# Computed effects of antibody replacements at the OsmC interface

The target is osmotically inducible protein OsmC from Synechococcales.

Target sequence: MTSRTFQFRLRSSQGGPELTSQSVELERLSEEGDWQPQNPSLSTPPFRLHLIALLLCLHVHLISEARERQIPLQQVLADLSVTVSNSWDLEAVVAAFQLRLDPGASAEARAHASDEAIGAMRQRMQHSPVPRNRPAAVPMTLTIALQN

Starting antibody, heavy and light variable domains, each numbered sequentially: VH: DVQLQESGPSLVKPSQTLSLTCSVTGDSIRAGFWSWIRKFPGNRLEYMGYVSGEGLTLYNPSLKSRISITRDTSKNQYYLDLNSVTTEDTATYYCANQIFNYWGQGTLVTVSA VL: DIVLTQSPATLSVTPGNSVSLSCRASQSIDNELHWYQQKSHESPRLLIKAASTLNSGIPSRFSGSGSGTDFTLSINSVETEDFGMYFCQQTYDPPFTFGGGTKLEIK

This is the structural model for those sequences.
Amino acid sequence: MTSRTFQFRLRSSQGGPELTSQSVELERLSEEGDWQPQNPSLSTPPFRLHLIALLLCLHVHLISEARERQIPLQQVLADLSVTVSNSWDLEAVVAAFQLRLDPGASAEARAHASDEAIGAMRQRMQHSPVPRNRPAAVPMTLTIALQN
Amino acid sequence: DVQLQESGPSLVKPSQTLSLTCSVTGDSIRAGFWSWIRKFPGNRLEYMGYVSGEGLTLYNPSLKSRISITRDTSKNQYYLDLNSVTTEDTATYYCANQIFNYWGQGTLVTVSA
Amino acid sequence: DIVLTQSPATLSVTPGNSVSLSCRASQSIDNELHWYQQKSHESPRLLIKAASTLNSGIPSRFSGSGSGTDFTLSINSVETEDFGMYFCQQTYDPPFTFGGGTKLEIK
């Protein structure tokens, strides 16, 4: 049996205390190894839309959690990797988010992104609507890290 | 089929940096998450961290000041660097893919004066 | 960190009998619990993912159950090739910790 991996990446930027999205870019890794911009539409294959929905749901809830916690978020990078069997069954979902804080933010504001806060945000994202409704047999791993 | 193979020194002196390579064949590391795990004497396993194809990392907090995981997608290899080792770092080191269904054979690294 | 406690530490069994191995998490991890077998001088082998889903190529005498904090690996009619170490691992909350292991040995 041969499984395959669908790979997506997202980059977004935020501004101001409300973390208003200034840009959101979504790309898919092609079989040739090139990143291709994704602009979902009614002509997008439904299975791809499903995978994109996983990533976008996580991202939306990340931003909402960061806003509520007054985290001075400037940029988000995310990778989503989905393993699929040759019969199109989901086998695993792995998502990683890397957060960049505003370099001009005060030490007090940056401290809002504590390990405890990040852990709570990750748990809220794991239980957001799209991830929560995936089949029970499909493990999901979600991680969030601050940029070094 | 995906195969992973660890390589590097089997003996490292205290205070030095432990450096290992995982060579991957049968899949591209441009996609997915690529992990390092170690097994101590006494059968205790510890997850060390991962690197993604894009270079995103996560490290076990117990190691965060000492660990670096990097990759070279052109060589299809990823790497472990563990700084300032002590005898407590003696273990068998494994590389593994994101869902842990493919593991390397493991390489024993001994830290000894 | 989430602590996984495996019991018993050692389990002796006569081939043909059935056994159950326990893994208890220090907090709820939903179903994000995975089981591995490791024989002497070999790498870990994934048996069960997501508490109860049998990995491809694993014999059907292996099964997993549980959710939340209490998880069980069951081996129906143990065969001689099944002796070795068994580990649970959680991927719910980083770092992805492992249990201390259960040694399955011939009685």
């Amino acid at each position: 049996m041969t499984s395959r991996t669908f790979q997506f990446r997202l980059r977004s930027s935020q501004g101001g205390p409300e973390l208003t999205s200034q840009s959101v870019e979504l790309e898919r890794l092609s079989e040739e190894g090139d990143w291709q911009p994704q602009n979902p539409s009614l002509s997008t294959p439904p299975f791809r839309l499903h995978l994109i929905a996983l990533l976008l749901c996580l991202h939306v809830h990340l931003i909402s959690e960061a806003r509520e916690r007054q985290i001075p978020l400037q940029q988000v990078l995310a990778d989503l990797s989905v393993t699929v069997s040759n019969s199109w069954d989901l086998e695993a979902v792995v998502a990683a988010f890397q957060l960049r804080l505003d370099p001009g933010a005060s030490a007090e504001a940056r401290a809002h992104a504590s390990d405890e806060a990040i852990g709570a945000m990750r748990q809220r994202m794991q239980h957001s609507p799209v991830p929560r409704n995936r089949p029970a047999a499909v493990p999901m791993t979600l991680t969030i890290a601050l940029q070094n | 089929d995906v195969q992973l193979q660890e390589s590097g020194p089997s003996l490292v002196k205290p205070s030095q940096t432990l450096s290992l390579t995982c060579s991957v064949t049968g899949d591209s590391i441009r996609a997915g998450f690529w992990s390092w795990i170690r097994k101590f004497p006494g059968n205790r396993l510890e997850y060390m961290g991962y690197v993604s194809g894009e270079g995103l990392t996560l490290y076990n907090p117990s190691l965060k000041s000492r660990i670096s995981i990097t990759r070279d997608t052109s060589k299809n290899q990823y790497y472990l660097d563990l700084n300032s080792v002590t005898t407590e770092d003696t273990a068998t080191y494994y590389c593994a893919n994101q869902i842990f269904n493919y593991w390397g054979q493991g390489t024993l690294v001994t830290v000894s004066a | 960190d989430i602590v996984l406690t495996q019991s018993p530490a050692t389990l002796s069994v006569t081939p043909g009998n059935s056994v159950s191995l326990s893994c208890r998490a220090s907090q709820s991890i939903d179903n994000e619990l995975h089981w591995y077998q490791q024989k002497s001088h070999e790498s870990p082998r994934l048996l069960i993912k997501a508490a109860s889903t049998l990995n491809s190529g694993i014999p059907s005498r292996f099964s997993g159950s549980g959710s939340g904090t209490d998880f069980t690996l069951s081996i129906n009619s143990v065969e001689t090739e099944d002796f070795g170490m068994y580990f649970c691992q959680q991927t719910y909350d980083p770092p992805f910790t492992f249990g201390g292991g259960t040694k399955l040995e011939i009685k």

All structures and effects described here are computed by a structure prediction model, not measured, and may not reflect real binding.

## Light P94N

The starting antibody serves as the first baseline. This candidate replaces light Pro94, in the third light-chain loop (CDR-L3), with asparagine. In the baseline, Pro94 packs against target Arg122 and Thr143.

With P94N, the binder is predicted to hold the target less firmly, and the baseline stays. Asn94 makes no steady contact with the target. Nearby, light Lys49 loses its hydrogen bond to the backbone of target Glu91 and its packing on Pro139, and light Tyr92 no longer packs on His127. A likely reason is that asparagine, being polar, is a poor substitute for proline's nonpolar surface.

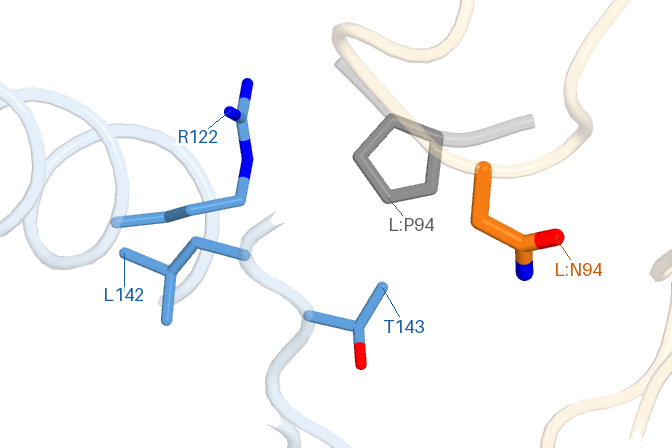
Light P94N with target Arg122, Leu142 and Thr143; the old side chain is gray, the new one orange and the target's residues blue. In every panel, a dashed line is a polar contact in that particular model; a bond that most other predictions lack is treated as absent in the text.

## Heavy R30I/F33M/L58Y with light F96Y

Four replacements are made together on the same baseline. In CDR-H1, heavy Arg30 hydrogen-bonds to the backbone of target Gly33, and heavy Phe33 packs on Asp79, Ser81, Val94 and Ala96. In CDR-H2, heavy Leu58 packs on Thr143. In CDR-L3, light Phe96 packs on Thr141 and Thr143.

Honestly, the R30I/F33M/L58Y/F96Y mutant looks like a large step backward in the prediction, and it is set aside. The model finds no dependable placement for this complex, so the new contacts cannot be read. One possible contributor is R30I, since isoleucine's side chain cannot form a hydrogen bond, but the set does not show which replacement matters.

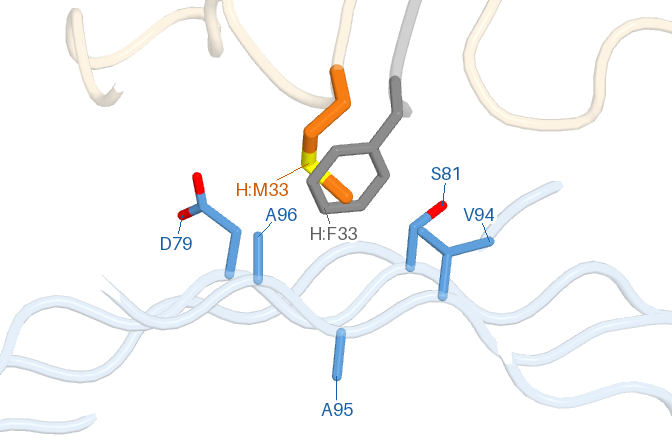
Heavy F33M with target Asp79, Ser81, Val94, Ala95 and Ala96.

## Light T53W

Light Thr53 sits in CDR-L2 and packs on target Ala137. The candidate puts tryptophan, the largest side chain, in its place.

Should the binder carry T53W, its affinity for the target is predicted to fall, so the baseline is kept. Trp53 does reach more of the target, packing on both Ala136 and Ala137, but light Lys49 loses its packing on Pro139. The bulk of tryptophan may disturb its surroundings more than the added contact repays.

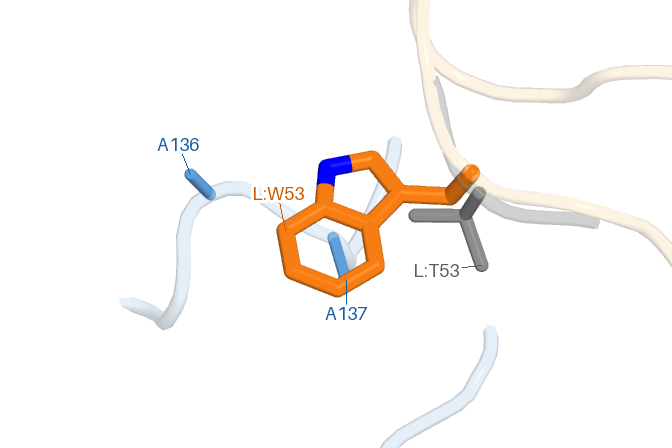
Light T53W with target Ala136 and Ala137.

## Light N55E

Light Asn55 also belongs to CDR-L2, but has no steady contact with the target. The replacement swaps a neutral polar side chain for a negatively charged one.

Result for substitution set N55E, standing against the baseline: it is predicted to match it. The baseline is unchanged. Glu55 makes no steady contact either, so the position is probably too remote for its charge to matter much.

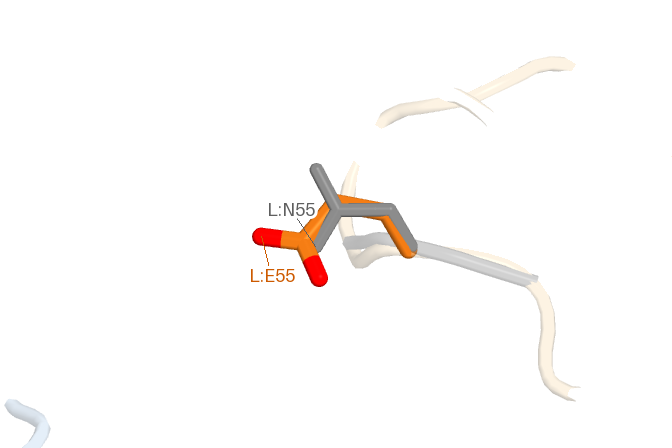
Light N55E, with no target residue close enough to be drawn.

## Heavy A31H/F33V/S52N with light Y92H

This candidate changes both chains. Heavy Ala31 packs on target Gln7, and heavy Phe33 covers Asp79, Ser81, Val94 and Ala96. Heavy Ser52, in CDR-H2, hydrogen-bonds to Asp79. Light Tyr92, in CDR-L3, uses its backbone to hydrogen-bond to Arg122 and Gln126, and packs on Gln126 and His127.

Swap in A31H/F33V/S52N/Y92H and the binder ends up, by prediction, a much weaker one; the baseline stands. The complex again has no trustworthy modelled placement, which leaves the new contacts unknown. The smaller valine at position 33 would offer less surface than phenylalanine, a plausible part of the loss, though no single replacement can be blamed.

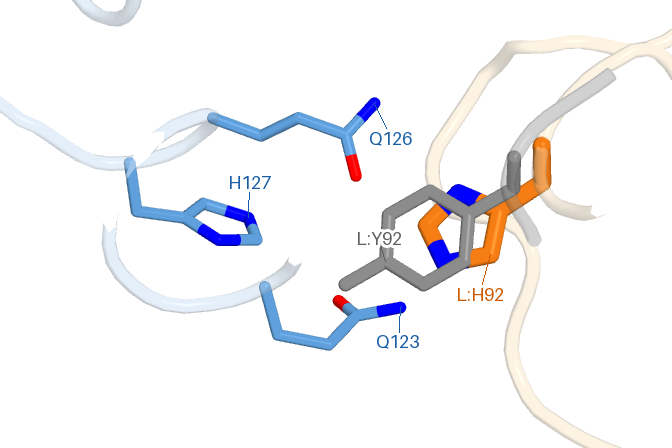
Light Y92H with target Gln123, Gln126 and His127.

## Heavy S52T with light N31Y/H34T/F96Y

Here heavy Ser52, bonded to target Asp79, becomes threonine. In CDR-L1, light Asn31 hydrogen-bonds to the backbone of Ala136 and light His34 packs on Pro139; they become tyrosine and threonine. Light Phe96, packed on Thr141 and Thr143, becomes tyrosine.

With S52T/N31Y/H34T/F96Y, the binder is predicted to hold the target far less firmly, and the baseline remains. No reliable pose emerges from the model, so the contacts cannot explain the result. S52T keeps a hydroxyl group, which makes the light-chain changes the likelier source of trouble, but this is only an inference.

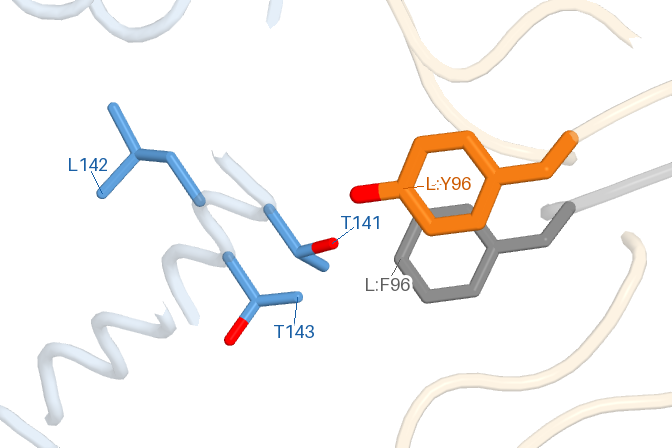
Light F96Y with target Thr141, Leu142 and Thr143.

## Heavy S52G/I99Y with light A50G/F96L

Heavy Ser52 bonds to target Asp79, and heavy Ile99, in CDR-H3, packs on Ala92. Light Ala50, in CDR-L2, packs on Pro139, while light Phe96 packs on Thr141 and Thr143. The candidate replaces them with glycine, tyrosine, glycine and leucine.

Honestly, the S52G/I99Y/A50G/F96L mutant looks like a large step backward in the prediction, and it is not carried forward. The model cannot place the partners dependably. Three of the four replacements remove side-chain size or polarity from the interface, which may contribute, but their effects are not separated.

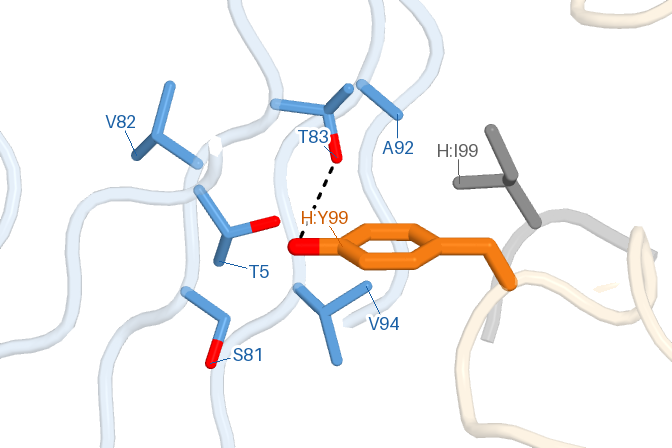
Heavy I99Y with target Thr5, Ser81, Val82, Thr83, Ala92 and Val94.

## Heavy A31G/Q98V with light T91N/Y92W

Heavy Ala31 packs on target Gln7. Heavy Gln98, in CDR-H3, hydrogen-bonds to Ser81 and Thr83 and packs on Val94. Light Thr91 has only slight contact with Met140 and Thr141, while light Tyr92 contacts Arg122, Gln126 and His127. They become glycine, valine, asparagine and tryptophan.

Should the binder carry A31G/Q98V/T91N/Y92W, its affinity for the target is predicted to hold steady; the baseline is retained. Val98 still packs on Val94 but loses both hydrogen bonds, while Asn91 gains one to Thr141. Trp92 keeps Tyr92's contacts, and Gly31 only grazes Gln7 and Leu29. Light Asp30 loses its hydrogen bond to His127. Gains and losses may simply offset each other.

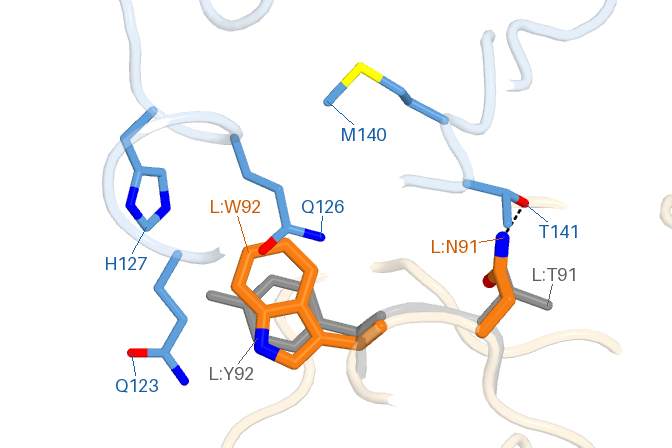
Light Y92W and T91N with target Gln123, Gln126, His127, Met140 and Thr141.

## Light P94F

The baseline is still the starting antibody, in which light Pro94 packs on target Arg122 and Thr143. This candidate places phenylalanine there.

Result for substitution set P94F, standing against the baseline: it is predicted to outperform it. This candidate becomes the new baseline. Phe94 packs on Thr143 but not steadily on Arg122, and light His34 loses its packing on Pro139. The contact list therefore does not account for the gain; phenylalanine's larger nonpolar surface is a reasonable guess.

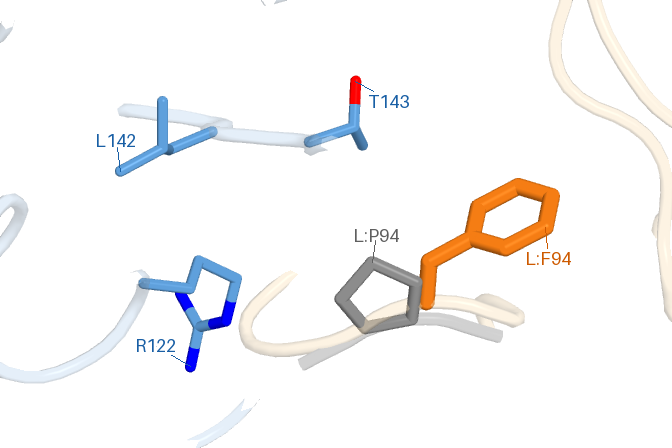
Light P94F with target Arg122, Leu142 and Thr143.

## Light E32I

Built on the P94F baseline, this candidate changes light Glu32 in CDR-L1. Glu32 forms a salt bridge with target Arg134, packs on Pro139 and Met140, and hydrogen-bonds to the backbone of Met140. Isoleucine can keep neither the charge nor the hydrogen bond.

Swap in E32I and the binder ends up, by prediction, a stronger one, and it is the baseline from here on. Ile32 itself makes only slight contact with Gln126, Arg134, Pro139 and Met140. Around it, light Asp30 packs on His127, light His34 packs on Pro139, and the backbone of light Thr91 hydrogen-bonds to Thr141, while Lys49 loses its packing on Pro139. Isoleucine may suit nonpolar Pro139 and Met140 better than a charged group that must shed water.

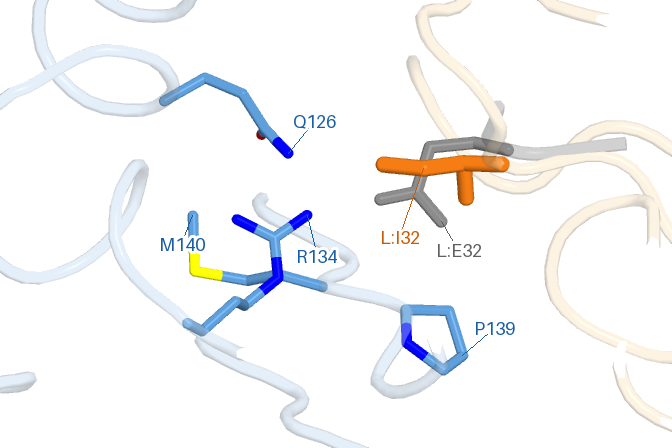
Light E32I with target Gln126, Arg134, Pro139 and Met140.

## Heavy L58Y

Heavy Leu58, in CDR-H2, packs on target Thr143 in the current baseline. Here tyrosine replaces it alone, adding an aromatic ring and a hydroxyl group.

With L58Y, the binder is predicted to hold the target less firmly, and the baseline does not change. Yet Tyr58 makes more contacts of its own: it packs on Thr143, Ile144 and Ala145 and hydrogen-bonds to the backbone of Ile144. Elsewhere, heavy Ala31 stops packing on Gln7 and light Phe96 stops packing on Thr143. The larger side chain may gain its contacts at its neighbors' expense.

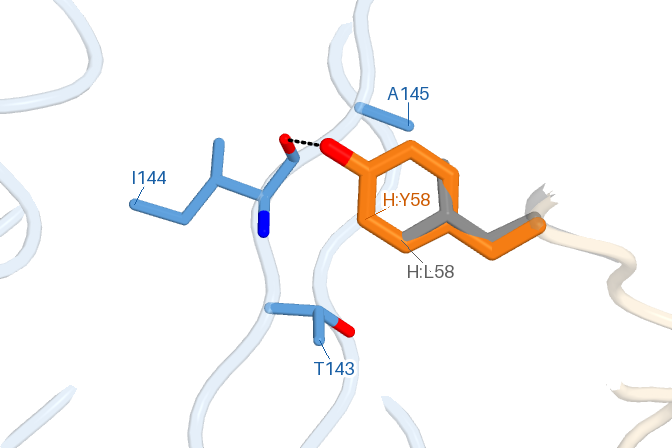
Heavy L58Y with target Thr143, Ile144 and Ala145.

## Heavy A31G

Heavy Ala31, in CDR-H1, packs on target Thr5 and Gln7 in this baseline. Glycine removes its only side-chain carbon.

Honestly, the A31G mutant looks like a wash in the prediction, and the baseline is kept. Gly31 has only marginal contact with Gln7 and Leu29, while heavy Tyr50 now packs on Thr143. Alanine's methyl group is small, so little may be lost with it.

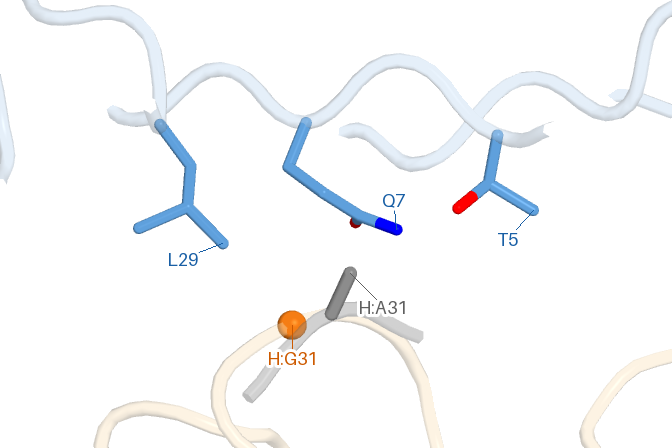
Heavy A31G with target Thr5, Gln7 and Leu29.

## Light Y92F

Light Tyr92 hydrogen-bonds to target Arg122 through its backbone and packs on Arg122 and Gln126. Phenylalanine keeps the ring and drops the hydroxyl.

Should the binder carry Y92F, its affinity for the target is predicted to hold steady, and the baseline remains. Phe92 reproduces every one of these contacts. The hydroxyl therefore appears dispensable, with the ring and backbone doing the work.

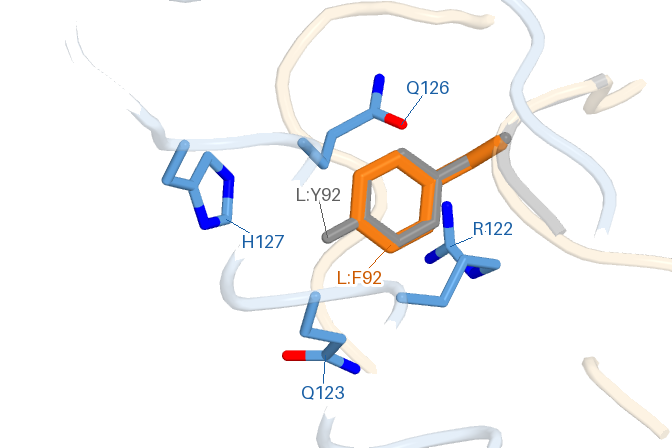
Light Y92F with target Arg122, Gln123, Gln126 and His127.

## Heavy Y50F

Heavy Tyr50, in CDR-H2, hydrogen-bonds to target Thr143. As in the previous candidate, phenylalanine removes only the hydroxyl.

Result for substitution set Y50F, standing against the baseline: it is predicted to match it. The baseline is unchanged. Phe50 has just a light touch on Ala96 and Thr143, and heavy Leu56 loses its packing on Asp79. The lost hydrogen bond may have been worth little overall, since such groups can bond to water instead.

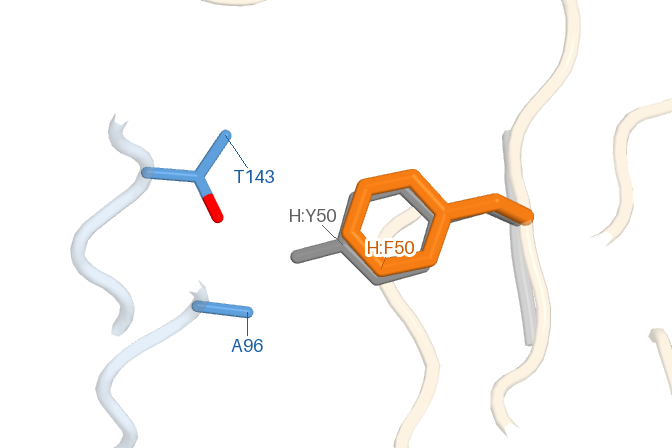
Heavy Y50F with target Ala96 and Thr143.

## Heavy A31G/E54S/I99L with light I32L

Four replacements go onto the baseline carrying P94F and E32I. Heavy Ala31 packs on target Thr5 and Gln7. Heavy Glu54, in CDR-H2, packs on Arg9 and Asp79 and forms a salt bridge with Arg9. Heavy Ile99 packs on Ala92, and light Ile32 has only slight contacts around Pro139 and Met140.

Swap in A31G/E54S/I99L/I32L and the binder ends up, by prediction, a stronger one; it becomes the baseline. Ser54 hydrogen-bonds to Asp79 through both backbone and side chain. Leu99 packs on Thr83 and Ala92, and Leu32 packs on Pro139 and Met140. Some contacts disappear, including heavy Gln98's hydrogen bond to Thr83. Removing Glu54 also takes a negative charge away from negatively charged Asp79, which may help. A31G alone is neutral, but the other three are not separated.

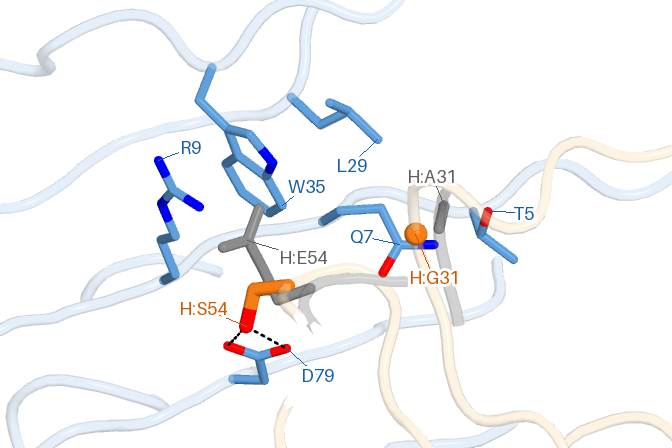
Heavy E54S and A31G with target Thr5, Gln7, Arg9, Leu29, Trp35 and Asp79.

## The final design

The last baseline is the best design overall, and it is predicted to bind far better than the starting antibody. It carries heavy A31G, E54S and I99L, and light E32L and P94F.

Final antibody, heavy and light variable domains: VH: DVQLQESGPSLVKPSQTLSLTCSVTGDSIRGGFWSWIRKFPGNRLEYMGYVSGSGLTLYNPSLKSRISITRDTSKNQYYLDLNSVTTEDTATYYCANQLFNYWGQGTLVTVSA VL: DIVLTQSPATLSVTPGNSVSLSCRASQSIDNLLHWYQQKSHESPRLLIKAASTLNSGIPSRFSGSGSGTDFTLSINSVETEDFGMYFCQQTYDFPFTFGGGTKLEIK

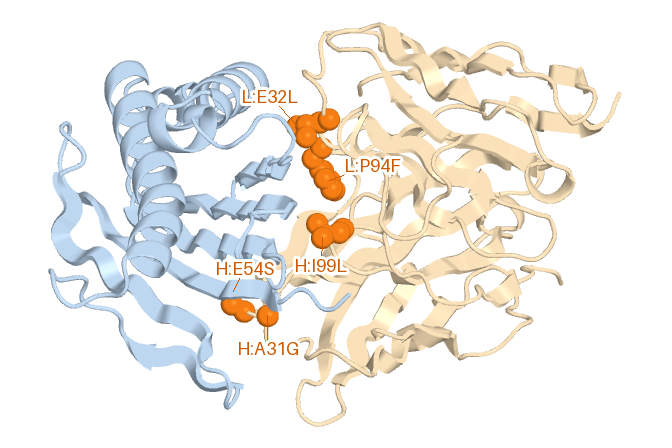
The whole final complex, with the target pale blue, the binder pale orange and the side chains that differ from the start shown as orange spheres.

## What this target wants from a binder

The predictions favor nonpolar light-chain side chains against target Pro139, Met140 and Thr143. At light 94, phenylalanine is preferred to proline, and proline to asparagine. At light 32, isoleucine beats glutamate, and leucine appears in a further improved set; a charge there is best avoided, even one that forms a salt bridge.

On the heavy chain, leucine at position 58 is favored over tyrosine, which adds contacts yet weakens predicted binding. Serine at 54, bonded to Asp79, and leucine at 99 both arrive in an improved set, so their separate worth is uncertain. Phe33, Ser52 and light Phe96 line the interface in the final design; every set that alters them fares much worse, but none of them is tested alone, so keeping them is prudent rather than proven.

Some positions are forgiving. Heavy 31 accepts glycine, and heavy 50 and light 92 accept phenylalanine in place of tyrosine. Light 55, away from the target, accepts glutamate. Light 53 is less tolerant of size: tryptophan there is disfavored despite its extra contact. Light Asp93, which forms a salt bridge with target Arg122, is never varied and is reasonably left alone. More broadly, the predictions favor fitting side chains to their surroundings over simply adding contacts.